# Mutating a nanobody against an ASCH domain

The target is an ASCH domain-containing protein, represented by a 92-residue sequence that may be one domain of the whole. Its binding site is largely helical, with contributions from loops and strand residues, and mixes charged and hydrophobic side chains.

Target sequence: MLIKLEVLEKIKSGEITLQFRRWRRRTVKAGGTLKTKVGVLQIGAITPIRAEDVTDTDARRAGFRDVADFLVWLDTMKQGELDRIEVSYKGE

The binder is a nanobody (VHH) of 121 residues.

Starting sequence: EVQLVESGGGVVQPGGSLRLSCAASGFTFSDHAMSWVRQAPGKGPEWVSSILRTGGRPLYADSVKGRFTISRDNSKNTLYLQMNSLRPEDTALYYCARDFSFYPGRDDYYSSQGTLVTVSS

Predicted complex (target, then binder):
Amino acid sequence: MLIKLEVLEKIKSGEITLQFRRWRRRTVKAGGTLKTKVGVLQIGAITPIRAEDVTDTDARRAGFRDVADFLVWLDTMKQGELDRIEVSYKGE
Amino acid sequence: EVQLVESGGGVVQPGGSLRLSCAASGFTFSDHAMSWVRQAPGKGPEWVSSILRTGGRPLYADSVKGRFTISRDNSKNTLYLQMNSLRPEDTALYYCARDFSFYPGRDDYYSSQGTLVTVSS
């Protein structure tokens, strides 16, 4: 699971608490951890979701302004199952 | 080299209409979502509207819903904005943008020029 540095910094600060991914194969597990350049992230629940069911609240938690902003971003990705991934900063 | 060139701005009275165009070159237009963003004097940029790659699912800011219509013609590499029922608060420099997003670290691209819309009573 690759995360840009600007996003990693916002996860570390608590500003971002969700990630969305469209993938052929999951690269993280619910309850697992992910080592990154800013430290270790805690992976929470991973929930399959349809794009039409994403709320403005969830979009904002992931760093988007709203669902409209999220849908534009999602349109640039390849097809695949959409997962809603809870994330938090665990520590160094 | 990516280029976005806007046209169609001008001066109109309140209640009037304008149609903006954005000619795109230097990339595969049909692979990208396109957006209109505006900047009023003394204010920061404001997202107006976006349209997905195939023309489906137009998206609008609440301030323009029902008055503005975004469209695209992928065969002509052109993005459009039909603006109806114009108000003085729509006065701004209008830019088209490729892959516009508020998401951190997004590789969006804006035109450098924009087209000026002035709505004056």

Residues are numbered sequentially along each chain, without an antibody numbering scheme. All structures and binding effects here are model predictions, and experiments might show something different. Each variant is made from and compared with the reference, the best design so far, which is initially the starting sequence.

## 1. F102→Q and P104→E

Binder F102 rests against target R65 and D69, and its backbone hydrogen-bonds to D69. Binder P104 lies against target E6 and K10. If F102→Q and P104→E are introduced, binding is predicted to weaken.

The variant has no reliable docked position and is set aside. Replacing rings with flexible polar chains probably costs packing and loop rigidity, though either mutation could be responsible.

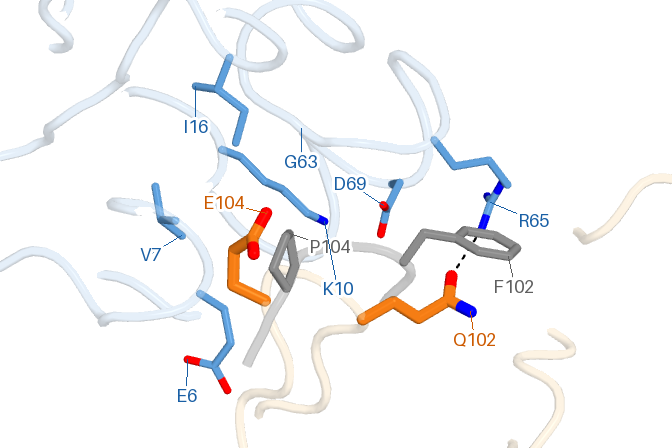
Binder F102→Q and P104→E near target E6, K10, R65 and D69, with old side chains gray, new ones orange and target residues blue. These views use one predicted model apiece and draw its polar contacts as dashes; the discussion ignores those that don't recur across predictions.

## 2. L59→F and Y103→Q

Binder L59 touches target A68, while binder Y103 lies against target V7, G63 and F64 and hydrogen-bonds to Q19. With L59→F and Y103→Q, the predicted direction of binding is downward.

The binder's placement becomes uncertain, and the reference stands. Glutamine can hydrogen-bond but lacks tyrosine's broad ring, and phenylalanine may fit poorly beside target A68.

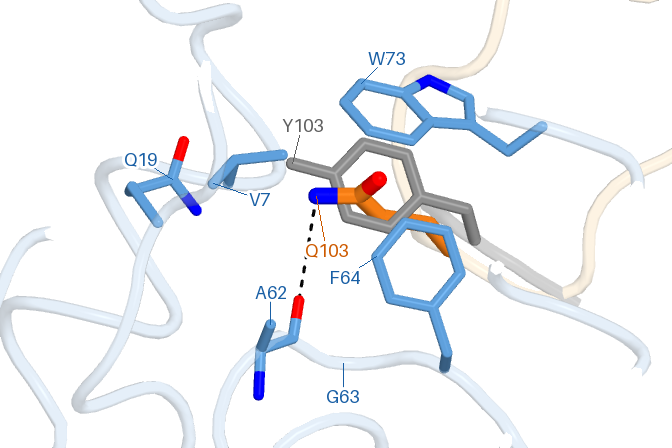
Binder Y103→Q among target V7, Q19, G63 and F64.

## 3. R53→S and P104→Y

Binder R53 holds target D75 through a salt bridge, packing and hydrogen bonds involving both backbones. Binder P104 meets target E6 and K10. Adding R53→S and P104→Y is expected to make binding much weaker.

No dependable complex emerges, and neither mutation is kept. Serine cannot form the salt bridge, and tyrosine may be too large for the proline's place.

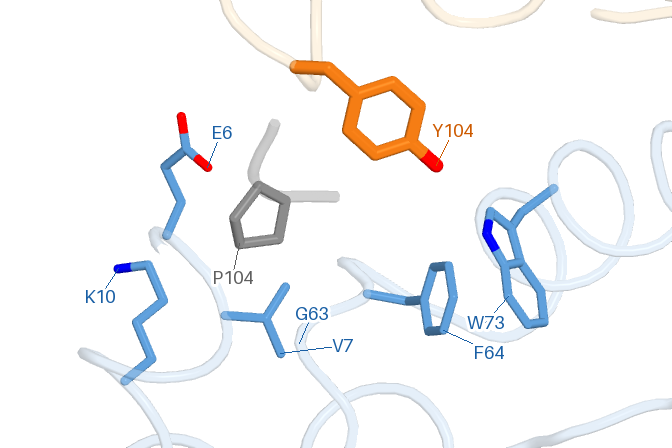
Binder P104→Y near target E6, V7, K10 and G63, with the variant superimposed on the reference pose.

## 4. R53→Y and G105→D

Binder R53 pairs with target D75, and the backbone of binder G105 hydrogen-bonds to target K4. If R53→Y and G105→D are introduced, predicted binding falls sharply.

The new contacts cannot be assigned, and the reference is unchanged. Tyrosine removes a positive charge beside an acidic residue, while aspartate may resist a backbone shape that glycine allows.

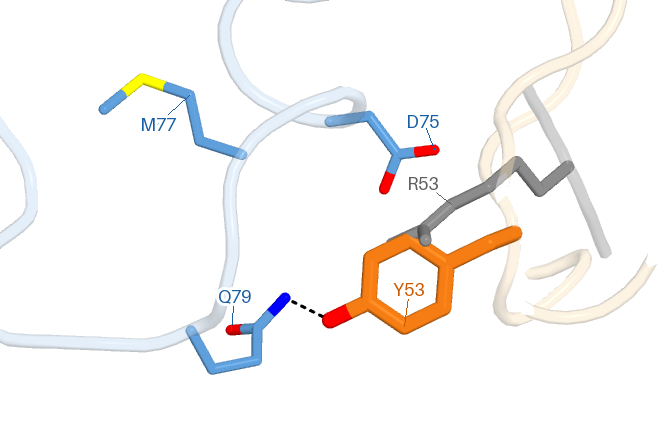
Binder R53→Y beside target D75, M77 and Q79.

## 5. Y103→N

Binder Y103 covers target V7, G63 and F64 and reaches Q19 with a hydrogen bond. For Y103→N alone, computed binding moves downward.

The variant has no settled pose, so tyrosine stays. Here the loss belongs to one position: asparagine is probably too short to fill the space and reach target Q19.

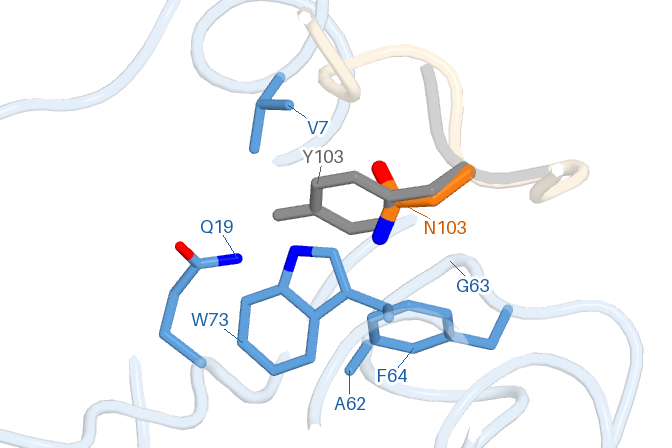
Binder Y103→N among target V7, Q19, F64 and W73.

## 6. A33→P

Binder A33 only grazes target V72 and D75. Adding A33→P is predicted to make binding much tighter.

The proline sits against target V72, D75 and T76. Its compact ring appears to fill a gap along this helix, and may also steady the binder's backbone. This variant becomes the reference.

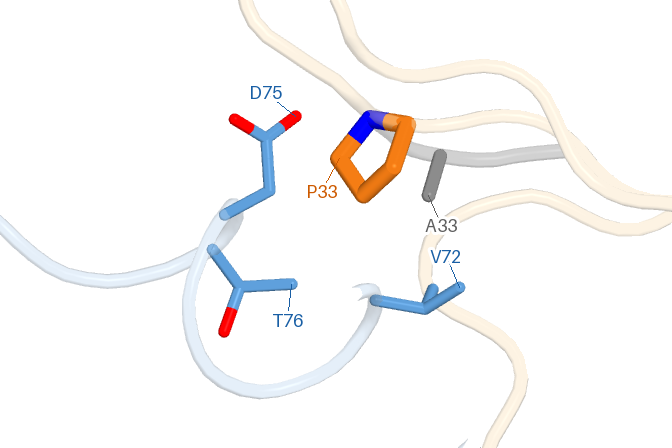
Binder A33→P facing target V72, D75 and T76.

## 7. L59→I and P104→Q

In the new reference, binder L59 contacts target A68 and L71, and binder P104 contacts target K10 and G63. If L59→I and P104→Q are introduced, modelled binding weakens greatly.

The binder cannot be placed with confidence, and both mutations are dropped. Losing proline may loosen the loop, although isoleucine's branching near the backbone could also disturb packing.

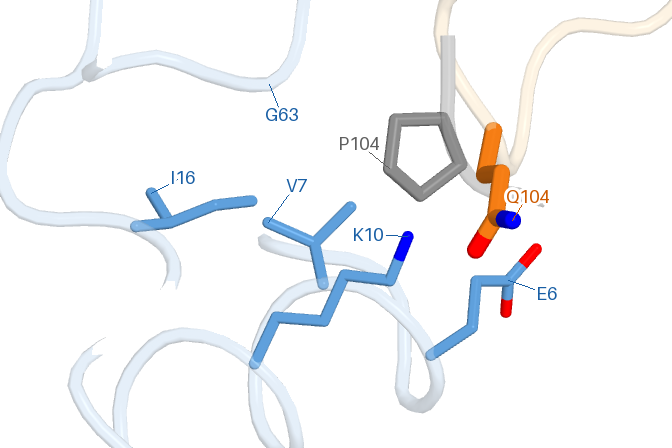
Binder P104→Q near target E6, V7, K10 and G63.

## 8. P33→M and D99→L

Binder P33 lies against target V72, D75 and T76, and binder D99 also touches T76. With P33→M and D99→L, predicted binding heads steeply downward.

No trustworthy pose results, and the reference holds. Methionine may be too long for the space beside the helix, but its effect cannot be separated from that of losing the aspartate.

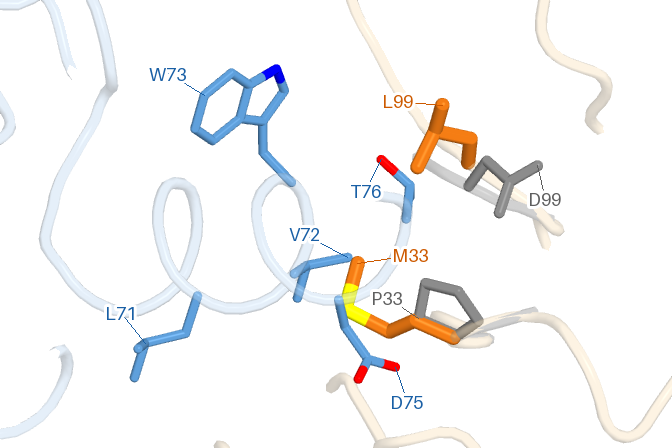
Binder P33→M and D99→L, overlaid on the reference pose, near target V72, W73, D75 and T76.

## 9. R53→Y and Y103→Q

Binder R53 engages target D75 and now also hydrogen-bonds to the backbone of target M77. Binder Y103 meets target V7, Q19, G63 and F64. Adding R53→Y and Y103→Q is expected to make binding far weaker.

The docking is uncertain, and the pair is discarded. Giving up a salt bridge and an aromatic contact together plausibly undermines separate parts of the interface.

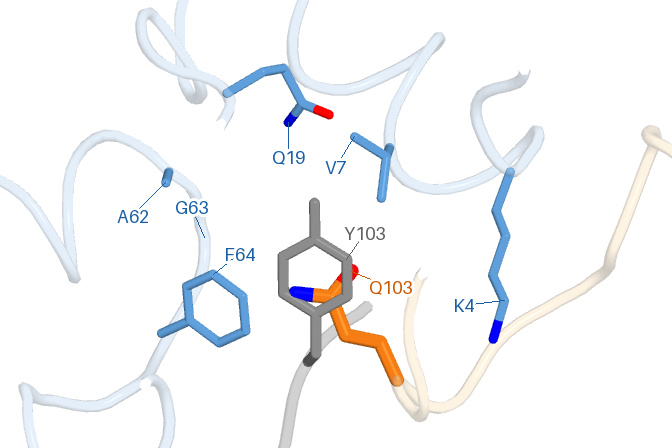
Binder Y103→Q with target V7, Q19, G63 and F64.

## 10. R53→K and S101→T

Binder R53 forms its salt bridge with target D75, and binder S101 hydrogen-bonds to target D69. If R53→K and S101→T are introduced, binding is predicted to improve.

Lysine keeps packing and hydrogen bonds with target D75 but loses the salt bridge and the bond to M77. Threonine preserves the bond to target D69. These contacts do not explain the gain. Both mutations enter the reference.

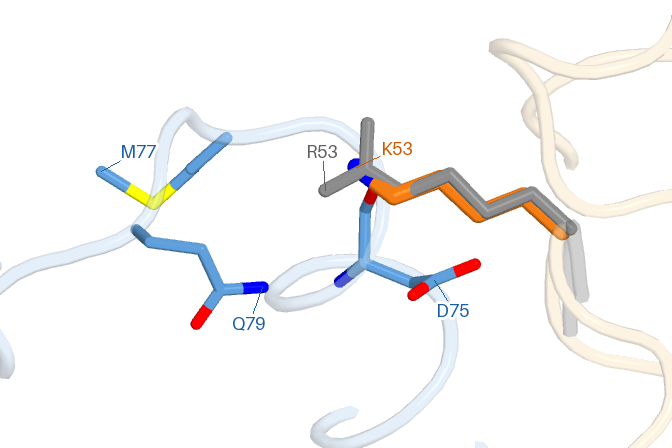
Binder R53→K beside target D75, M77 and Q79.

## 11. P33→V and R57→G

Binder P33 fits against target V72, D75 and T76, whereas binder R57 merely brushes target L71. For P33→V with R57→G, the computed change in binding is sharply downward.

The variant lacks a reliable pose and is not kept. Valine is close to proline in size but does not lock the backbone, and glycine adds further freedom, so flexibility is a possible cause.

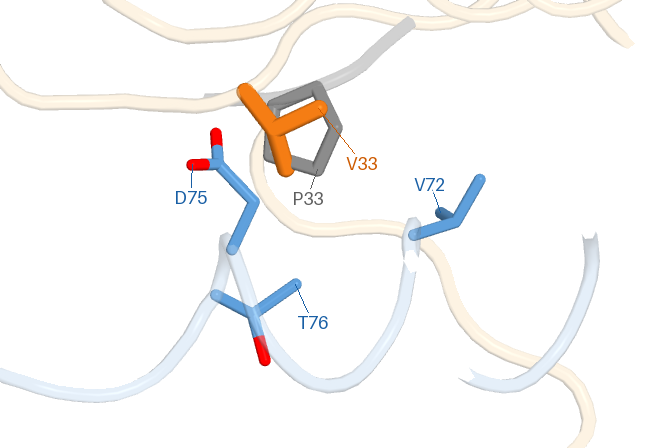
Binder P33→V facing target V72, D75 and T76.

## 12. D108→N

Binder D108 makes marginal contact with target K4. Adding D108→N is expected to leave binding about the same.

Asparagine has no persistent partner on the target. The negative charge apparently contributes little, despite the nearby lysine. The reference retains D108.

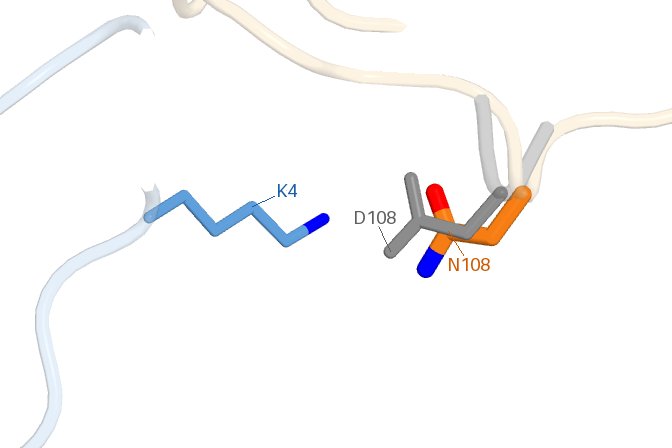
Binder D108→N near target K4.

## 13. P33→Y and S35→Y

Binder P33 contacts target V72, D75 and T76, and binder S35 just reaches V72. If P33→Y and S35→Y are introduced, predicted binding drops greatly.

No convincing complex forms, and the reference stands. Two large aromatic side chains probably crowd a surface where the target helix approaches closely.

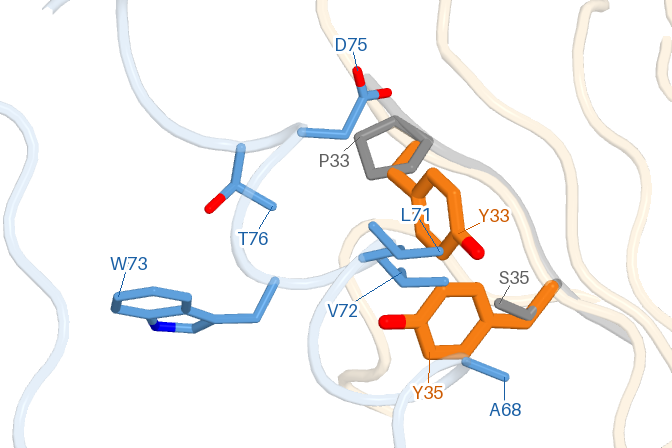
Binder P33→Y and S35→Y, superimposed on the reference pose, near target L71, V72, D75 and T76.

## 14. P33→A

Binder P33 spans target V72, D75 and T76. With P33→A, which restores the starting residue, the predicted direction of binding is downward.

Alanine packs only against target D75. This single mutation supports the inference that the ring's reach toward V72 and T76 matters, and proline is retained.

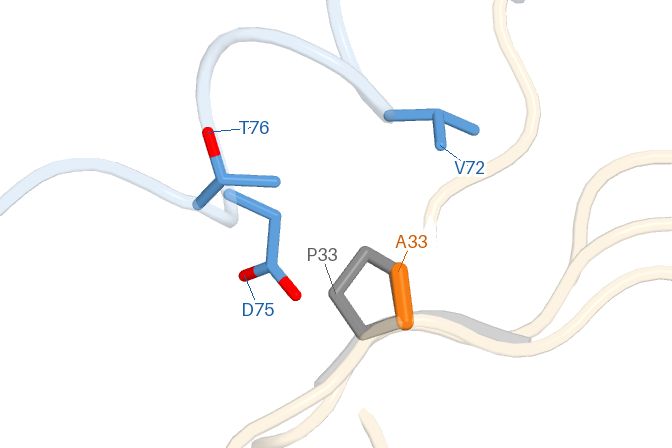
Binder P33→A beside target V72, D75 and T76.

## 15. F100→A and T101→L

Binder F100 lightly touches target V72, and binder T101 hydrogen-bonds to target D69. Adding F100→A and T101→L is predicted to make binding much weaker.

Alanine settles against target V72 and W73, while leucine scarcely reaches D69. A larger nonpolar side chain may suit that carboxylate poorly, and the phenylalanine may have supported the binder's loop. Neither mutation is kept.

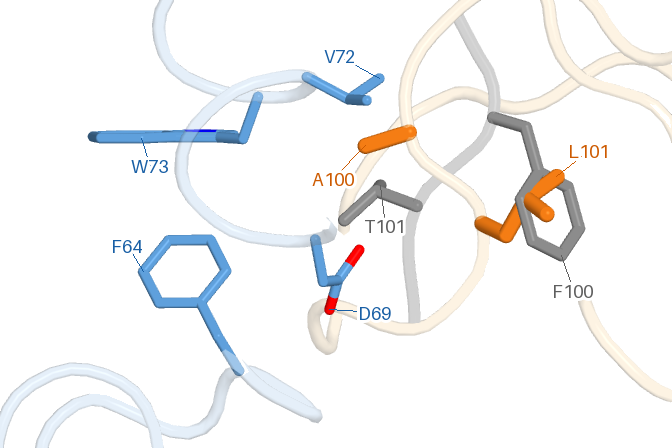
Binder F100→A and T101→L near target F64, D69, V72 and W73.

## 16. R106→N and D108→N

Binder R106 has no lasting contact with the target, and binder D108 grazes target K4. If R106→N and D108→N are introduced, modelled binding improves.

N106 lightly touches target K4 and W73, while N108 has no stable target partner. Binder T101 exchanges its hydrogen bond to target D69 for packing against V72 and W73. Since D108→N alone changes little, the gain probably requires R106→N, which may ease repulsion from target K4 or let the loop resettle. Both mutations are carried forward.

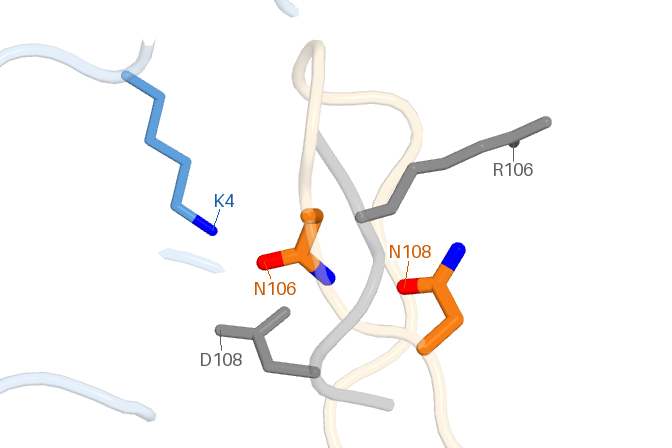
Binder R106→N and D108→N near target K4.

## 17. R57→K and T101→S

Binder R57 skims target L71, and binder T101 rests against target V72 and W73. With R57→K and T101→S, predicted binding moves upward.

Lysine remains at the fringe of target L71. Serine regains the hydrogen bond to target D69 while still touching W73, and binder S50 now meets target V72. Combining the bond with packing may help, although neither mutation is tested alone. This variant becomes the reference.

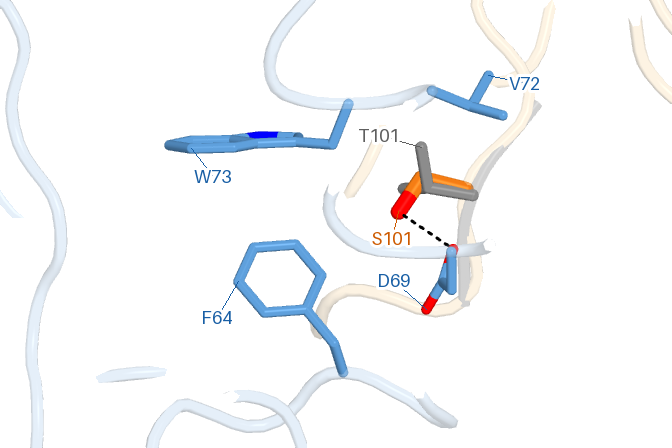
Binder T101→S among target F64, D69, V72 and W73.

## 18. P33→A and S101→T

Binder P33 lies along target V72, D75 and T76, while binder S101 bonds to target D69 and touches W73. Adding P33→A and S101→T is expected to make binding weaker.

Alanine retains only target D75, and threonine contacts V72 and W73 without bonding to D69. Binder S50 loses target V72, while the backbone of binder G105 gains a hydrogen bond to target K4. Given variant 14, losing proline could account for the decline, leaving threonine's share uncertain. The reference stands.

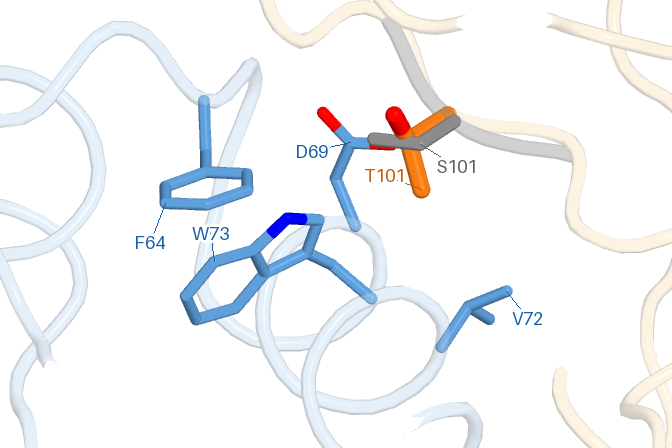
Binder S101→T among target F64, D69, V72 and W73.

## The resulting design

Variant 17 is the best overall and is predicted to bind far better than the start, with a confidently modelled interface. It carries A33→P, R53→K, R57→K, R106→N and D108→N, and position 101 is serine again.

Final sequence: EVQLVESGGGVVQPGGSLRLSCAASGFTFSDHPMSWVRQAPGKGPEWVSSILKTGGKPLYADSVKGRFTISRDNSKNTLYLQMNSLRPEDTALYYCARDFSFYPGNDNYYSSQGTLVTVSS

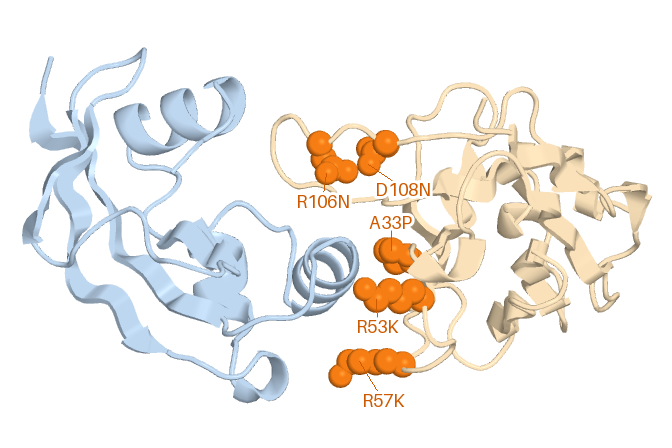
The whole final complex, with the target pale blue, the binder pale orange and side chains that differ from the start as orange spheres.

## What this target wants from a binder

Along the target helix bearing V72, D75 and T76, the predictions most clearly favor proline at binder position 33. Binder S50, L52, L59 and D99 add packing along the same helix. At binder position 53, lysine or arginine suits target D75, though a salt bridge appears dispensable.

In the binder's long loop, the predictions favor a small hydroxyl side chain at 101, serine in the best design, beside target D69 and W73. They also favor tyrosine at 103, against target V7, F64 and W73 and bonded to Q19. Keeping binder F102 against target R65 and D69, and binder P104 against target E6, V7, K10 and G63, is supported only by paired mutations. At the edge, neutral asparagines at binder positions 106 and 108 are preferred to the charged pair.

The predictions disfavor alanine at binder position 33 and an amide side chain at 103. With less certainty, because the mutations come in pairs, they also argue against bulk at 33 and 35, an uncharged residue at 53, leucine at 101 and any of the tested replacements for proline at 104.